User: What surface does this 82-residue minibinder cover on its target, the cupin type-1 domain of Arabidopsis thaliana germin-like protein subfamily 1 member 4?

Target: SGLNVPGNTIIGPGARNTVVDVERLPGLNTLGVDIARYDFAPGGLDPPHTHPRGSQIFLVMKGKLFVGFVSSNEYNYTLFTKVLYPGDVFVFPKGLIHFHANIGETNAVVISAGGSQDPGRIIIGDAVFGSKPLIDPKVLAKAFALDYNKVK

Starting binder: SKKKAAKKALKAFLKEAAKELKEQKGAILEALEAMKEEMEEDEDDEDMMSPEEALEVLLEAFENGIPEEQVKEYDEQLDALQ

Modelled complex:
């Protein structure tokens, strides 16, 4: 239908996830994992984010998804990407910054499974530029080599 | 050099992630089976993989050594850097 399902959460522009309801599936919460369905409208984006406490595997069920992750600083923040089609799987290592974008013309649907019931989620842009209270613009300007007036 | 270090790091990250996920394989598959029942209401989308097919794909991926195909792809990307 057109109604939101309980557990449905907006995760970015044109991107939603729906976490499996543990009350309908007894014993799921004792498995030490999470599982969710992701839905991306055309052009939908799950922006750069990290899961501090669990690795994640995606399986594309429908559509065309552009994904990637960035290695840590000791490995020069190398970006690894792939375009995924239905039937493709992709692993996002715990703690690494990653993203998912629907670059197709239809909705995209993904099944996600993770190695933790509570993997956490930190959206990098929101955390750095949208904290409350805000990080001092002088700190951000210096950190990102930006014009101070553009950070404000 | 930095290219060799990046390859080593990628393999290490994927190896640890694969170990984590493989240790949870039974739990992940059980959770997916439960999700399959919840998804049965999504009946008329012929362009979407069925939940049964999704289960089979994940089972095959665990059997064939995730993330070995992913490492192979990234070795090619790393080799293309220089």
């Amino acid at each position: 239908s057109g109604l939101n399902v309980p557990g449905n959460t907006i995760i970015g522009p044109g991107a939603r996830n729906t976490v499996v309801d543990v009350e309908r599936l007894p014993g799921l919460n004792t498995l030490g994992v999470d599982i969710a369905r992701y839905d991306f409208a055309p052009g939908g984006l799950d922006p750069p984010h990290t899961h501090p406490r669990g690795s994640q595997i995606f399986l594309v069920m429908k559509g065309k998804l552009f994904v990637g992750f960035v290695s840590s600083n000791e490995y020069n923040y190398t970006l690894f990407t792939k375009v995924l089609y239905p039937g493709d799987v992709f692993v996002f290592p715990k703690g690494l910054i990653h993203f998912h974008a629907n670059i197709g013309e239809t909705n995209a649907v993904v099944i996600s499974a993770g190695g933790s019931q509570d993997p956490g989620r930190i959206i990098i842009g929101d955390a750095v530029f949208g904290s409350k209270p805000l990080i001092d613009p002088k700190v951000l300007a210096k950190a990102f080599a930006l014009d101070y007036n553009k950070v404000k | 050099s930095k290219k060799k270090a990046a390859k080593k790091a990628l393999k290490a990250f994927l190896k640890e992630a694969a170990k984590e996920l493989k240790e949870q394989k039974g739990a992940i598959l059980e959770a997916l089976e439960a999700m399959k029942e919840e998804m049965e209401e999504d009946e008329d989308d012929e362009d979407m993989m069925s939940p049964e097919e999704a289960l089979e794909v994940l089972l095959e991926a665990f059997e064939n050594g995730i993330p070995e195909e992913q490492v192979k792809e990234y070795d090619e990307q790393l080799d293309a850097l220089q």

Reply: It covers a largely hydrophobic stretch of strands and neighboring loops. Its long first helix runs from target Tyr75 and Pro93 past Val33 to Arg37. A loop pairs with the backbone of target Met61, the second helix covers target Leu59, and the third lies against target Phe80 and Val91. All structures and outcomes here are computed, not measured.

User: Consider Q24W, A34W and P51L. Do they raise, lower or preserve binding?

Reply: They are predicted to preserve it, so the starting design stays. Binder Trp24 adds target Leu31 and Gly115, binder Trp34 spreads onto target Leu3, Val20 and Arg24, and binder Leu51 meets target Met61 and Ile111. Contacts lost along the first helix may offset these gains.

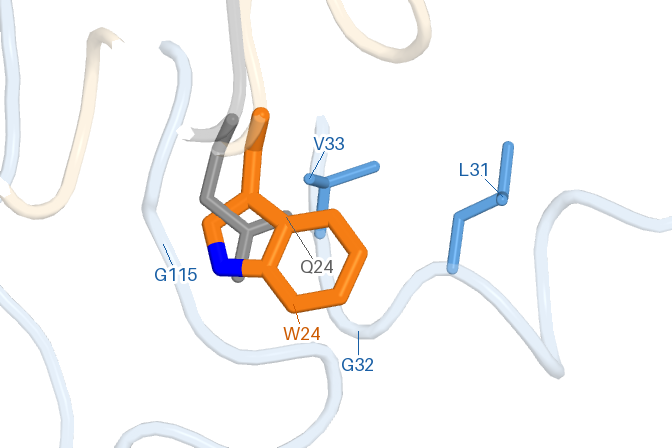
Q24W beside target Leu31, Val33 and Gly115, with the old side chain gray, the new one orange and the target's residues blue. These views use one predicted model apiece and draw its polar contacts as dashes; the text goes by what most predictions agree on, which may be fewer bonds.

User: Is the design with A6L and M49L better, worse or the same?

Reply: About the same in the predictions, so neither is kept. Binder Leu6 rests on target Tyr75, which alanine only grazes. In the loop, binder Leu49 retains the backbone hydrogen bond to target Met61 and adds target Pro86 and Gly87, but binder Phe13 loses target Tyr75.

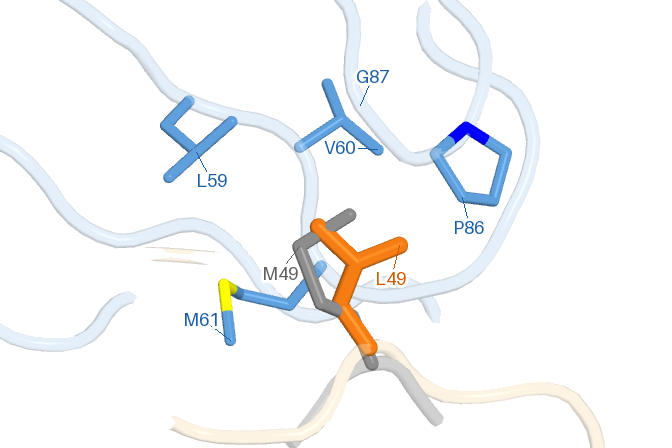
M49L beside target Met61, Pro86 and Gly87.

User: Pick the word for binding with Q24K and P67V: stronger or weaker?

Reply: Stronger, as modelled, making this the best design so far. Binder Lys24 keeps glutamine's contact with target Val33 and adds a hydrogen bond to the backbone of target Gly32. In the third helix, binder Val67 reaches target Val91, where proline has no lasting contact. Either gain could be responsible.

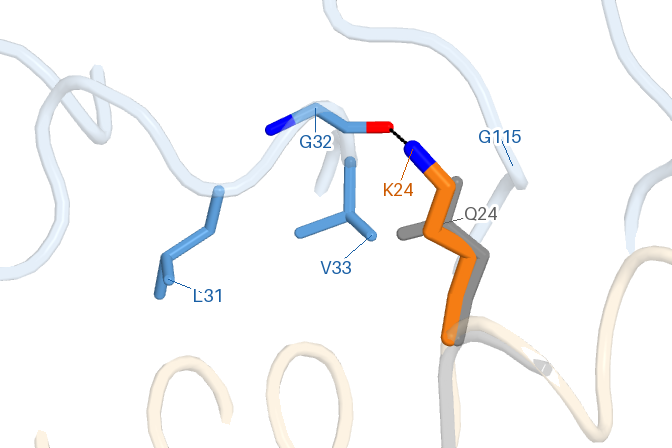
Q24K beside target Gly32 and Val33.

User: Does adding F13W, M39F and V57I weaken binding?

Reply: No, predicted binding looks unaffected, and none is kept. The larger ring of binder Trp13 adds target Ser71 and Ser72, while binder Phe39 adds target Arg37 and Met61. Binder Ile57 trades target Leu59 for Gly87. Broader contact brings no clear benefit here.

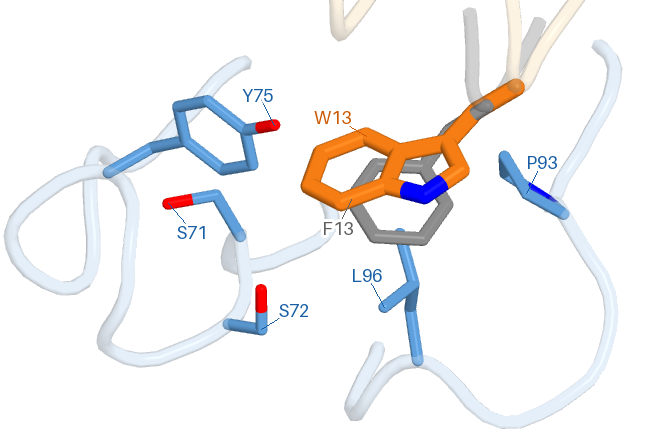
F13W beside target Ser71, Ser72, Tyr75 and Pro93.

User: Are A6L and A31L tolerated without loss of affinity?

Reply: No, computed affinity falls, so both are dropped. The binder shifts: its Leu6 lands on target Pro93, which its Phe13 loses, and its position 31 moves from target Ile35 to Val20 and Leu25. Together, the bulkier side chains may unseat the first helix.

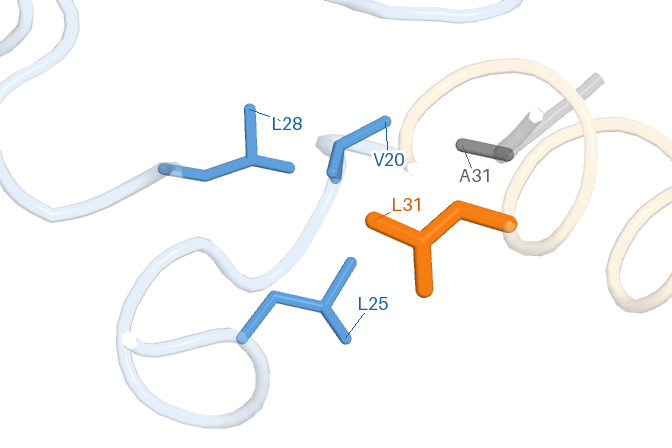
A31L near target Val20, Leu25 and Leu28, with the old binder laid onto the new pose.

User: Consider A5K, A31L and K36F. What happens to binding?

Reply: It is predicted to hold level, so the best design so far stands. Binder Leu31 keeps target Ile35 and adds Val20 and Leu28. Binder Phe36 makes a new contact with target Ile111, while binder Lys5 finds no steady partner. Losses at binder Leu14 and Leu21 may cancel the gains.

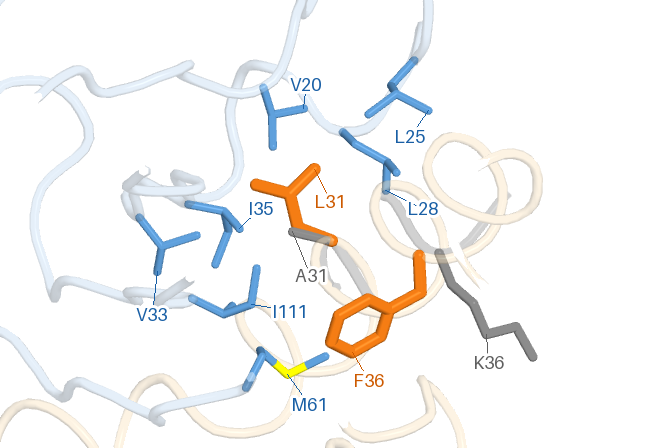
A31L and K36F among target Val20, Leu28, Ile35 and Ile111.

User: Is F13W with D42E better, worse or the same?

Reply: Worse by prediction, and neither is kept. Binder Trp13 again adds the two target serines. Binder Glu42 retains aspartate's salt bridge to target Arg37, but the longer side chain approaches target Asp39. Repulsion between the acids is a plausible cause, though D42E is not tested alone.

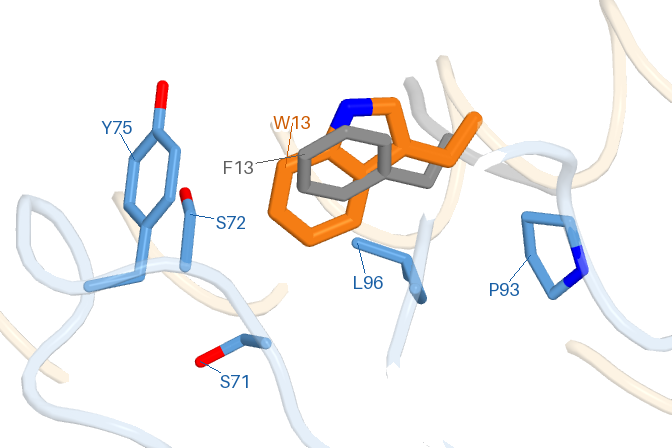
F13W beside target Ser71, Ser72 and Leu96.

User: Stronger or weaker with I28L, M35E and V57K?

Reply: Weaker, as computed, so all are dropped. Binder Leu28 keeps the same partners. Binder Glu35 loses methionine's contacts with target Ile35, Arg37 and Ile111, and binder Lys57 leaves target Leu59 for Gly87. Charges probably suit these mostly nonpolar patches poorly, since burying them means shedding water.

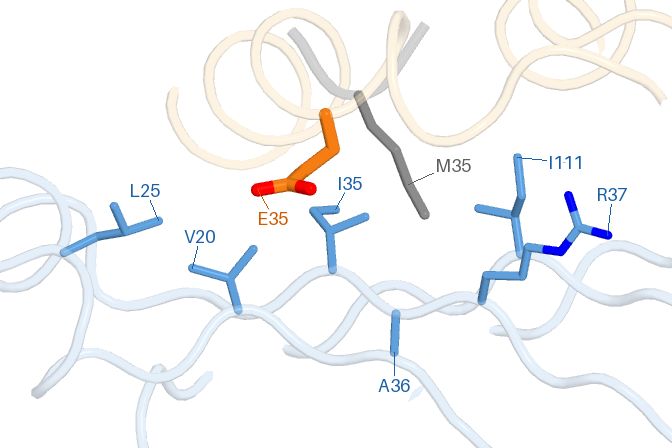
M35E near target Val20, Ile35, Arg37 and Ile111.

User: Do A17H, L21V and A54Y weaken binding?

Reply: Yes, they are predicted to, and none carries forward. Binder His17 gains hydrogen bonds to the backbone of target Lys94, and binder Tyr54 lies against target Leu59 and Met61, which alanine only brushes. However, the shorter binder Val21 gives up target Val91 and Gly114 for Gln56 and Ile57. Lost reach there, or crowding from the new rings, may outweigh the gains.

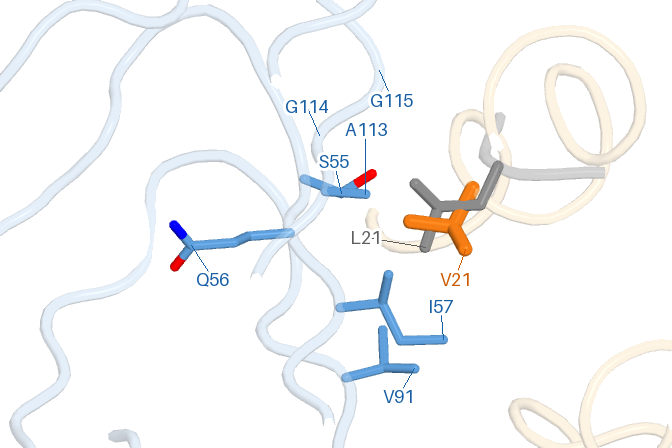
L21V among target Ser55, Ile57, Val91 and Gly114.

User: Are E20H, K24Y and A54Y tolerated?

Reply: No, predicted binding is far worse, and they are discarded. The binder cannot be placed reliably, so its new contacts are unknown. Before mutation, binder Glu20 hydrogen-bonds to target Ser55 and binder Lys24 to target Gly32. Losing those bonds could matter, as could bulk at binder position 54.

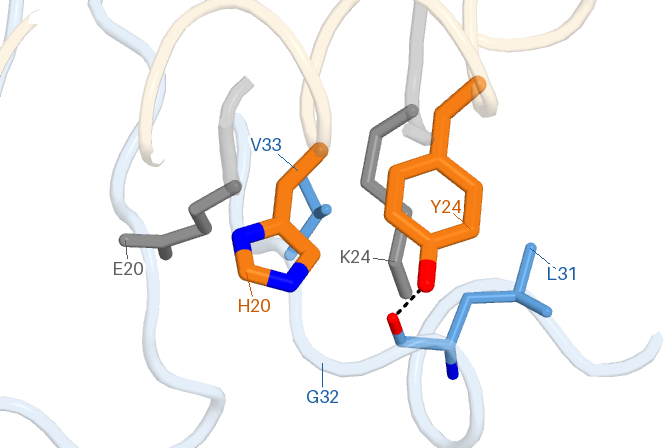
K24Y and E20H with target Leu31, Gly32 and Val33, the old binder laid onto the new pose.

User: Consider A31L, M49L and Y74A. Do they raise, lower or preserve binding?

Reply: They raise predicted binding, and all join the best design so far. Binder Leu31 extends from target Ile35 to Leu28 and Val33, a fitting nonpolar patch, and binder Leu49 again adds target Pro86 and Gly87. Binder Ala74 keeps target Phe80 but loses Phe69 and Phe90. Both leucines also appear in designs that do not improve, so the contacts leave this combination's advantage unexplained.

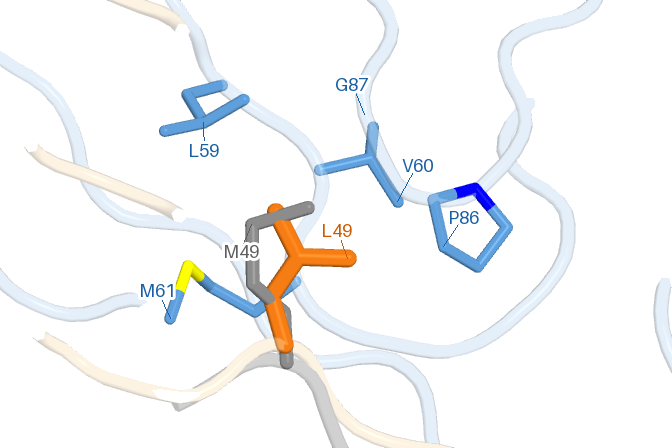
M49L beside target Met61, Pro86 and Gly87.

User: Is adding A5K, L10V and L78I better, worse or the same?

Reply: Better in the predictions, so all carry forward. Binder Lys5 now leans on target Tyr75, which alanine hardly reaches. Binder Val10 keeps target Phe69 and Phe80, and binder Ile78 keeps target Phe80. The changed branching may fit these rings better, but no mutation is isolated.

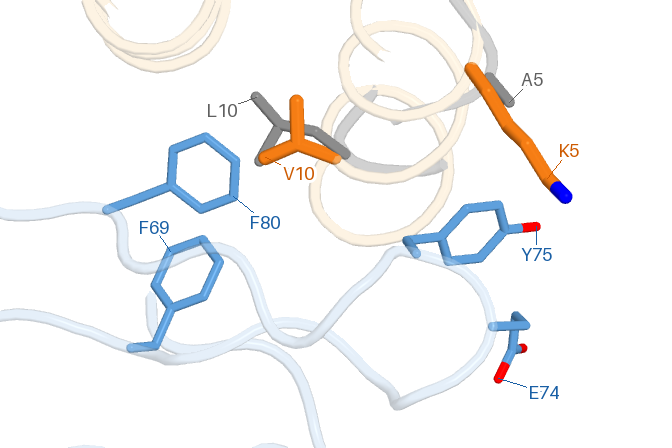
L10V and A5K near target Phe69, Tyr75 and Phe80.

User: Stronger or weaker with F13Y, K24N and M48F?

Reply: Weaker, as modelled, so none is kept. Binder Tyr13 gains a hydrogen bond to target Ser72, and binder Phe48 keeps methionine's partners. Binder Asn24 loses the bond to target Gly32, perhaps because it is too short, which may contribute to the decline.

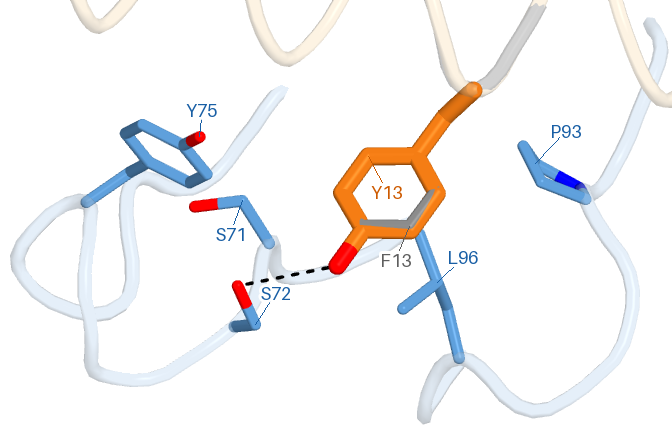
F13Y beside target Ser72, Pro93 and Leu96.

User: Do F13W, M39F and M48F weaken binding?

Reply: No, computed binding looks unaffected, and the best design so far stands. Binder Trp13 trades target Ser72 for Ser71 and Tyr75, and binder Phe39 adds target Arg37, Met61 and Ile111. Binder Phe48 still covers target Met61, Lys62 and Val109. Losses at binder Lys5, Ala17 and Glu20 may balance the additions.

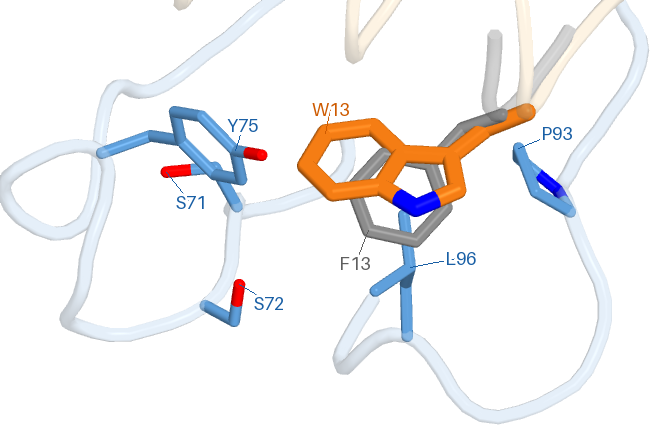
F13W beside target Ser71, Tyr75 and Pro93.

User: Are F13W and M39F alone tolerated without loss of affinity?

Reply: Yes, with predicted affinity about unchanged, so they are not adopted. Binder Trp13 makes the same trade, while binder Phe39 leaves target Leu3 for Arg37 and Ile111. The matching outcome suggests that M48F matters little in this setting.

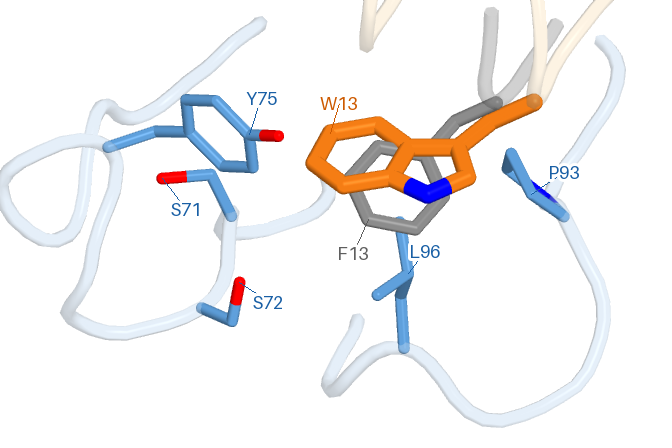
F13W beside target Tyr75, Pro93 and Leu96.

User: Which design is best overall?

Reply: The one carrying A5K, L10V, Q24K, A31L, M49L, P67V, Y74A and L78I. It is predicted to bind far better than the start, with a confidently modelled interface.

Final binder: SKKKKAKKAVKAFLKEAAKELKEKKGAILELLEAMKEEMEEDEDDEDMLSPEEALEVLLEAFENGIVEEQVKEADEQIDALQ

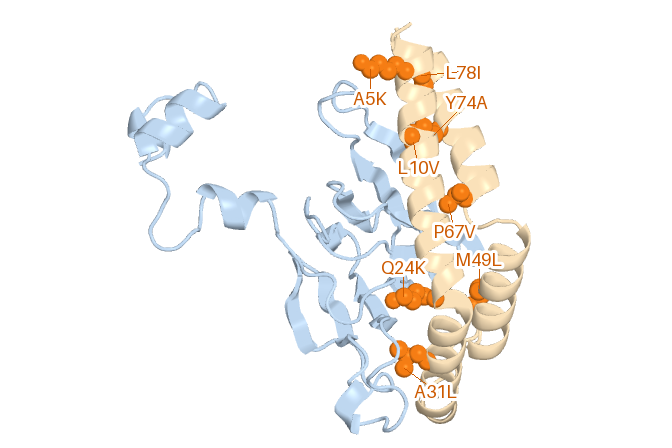
The whole final complex, with the target pale blue, the binder pale orange and side chains that differ from the start as orange spheres.

User: What does this target want from a binder?

Reply: The predictions favor broad nonpolar coverage, mostly by medium-sized side chains. Binder Val10 and Ile78 cover target Phe80, and binder Phe13 sets a ring against target Pro93 and Leu96. Binder Leu21 and Val67 meet target Val91, binder Leu31 and Met35 cover target Ile35, and binder Val57 covers target Leu59.

Polar anchors complete the favored interface: binder Glu20 bonds to target Ser55, and binder Lys24, Leu49 and Gln70 bond to the target backbone at Gly32, Met61 and Val91, respectively. Binder Asp45 and Glu73 pair with target Lys62 and Lys82.

The predictions disfavor designs with charges at binder positions 35 and 57, a longer acid at 42, shorter side chains at 21 or 24, or tyrosine at 54, especially alongside rings at 20 and 24. Larger aromatics at 13 and 39 bring no gain. Because the mutations come in groups, these preferences are inferences from combinations.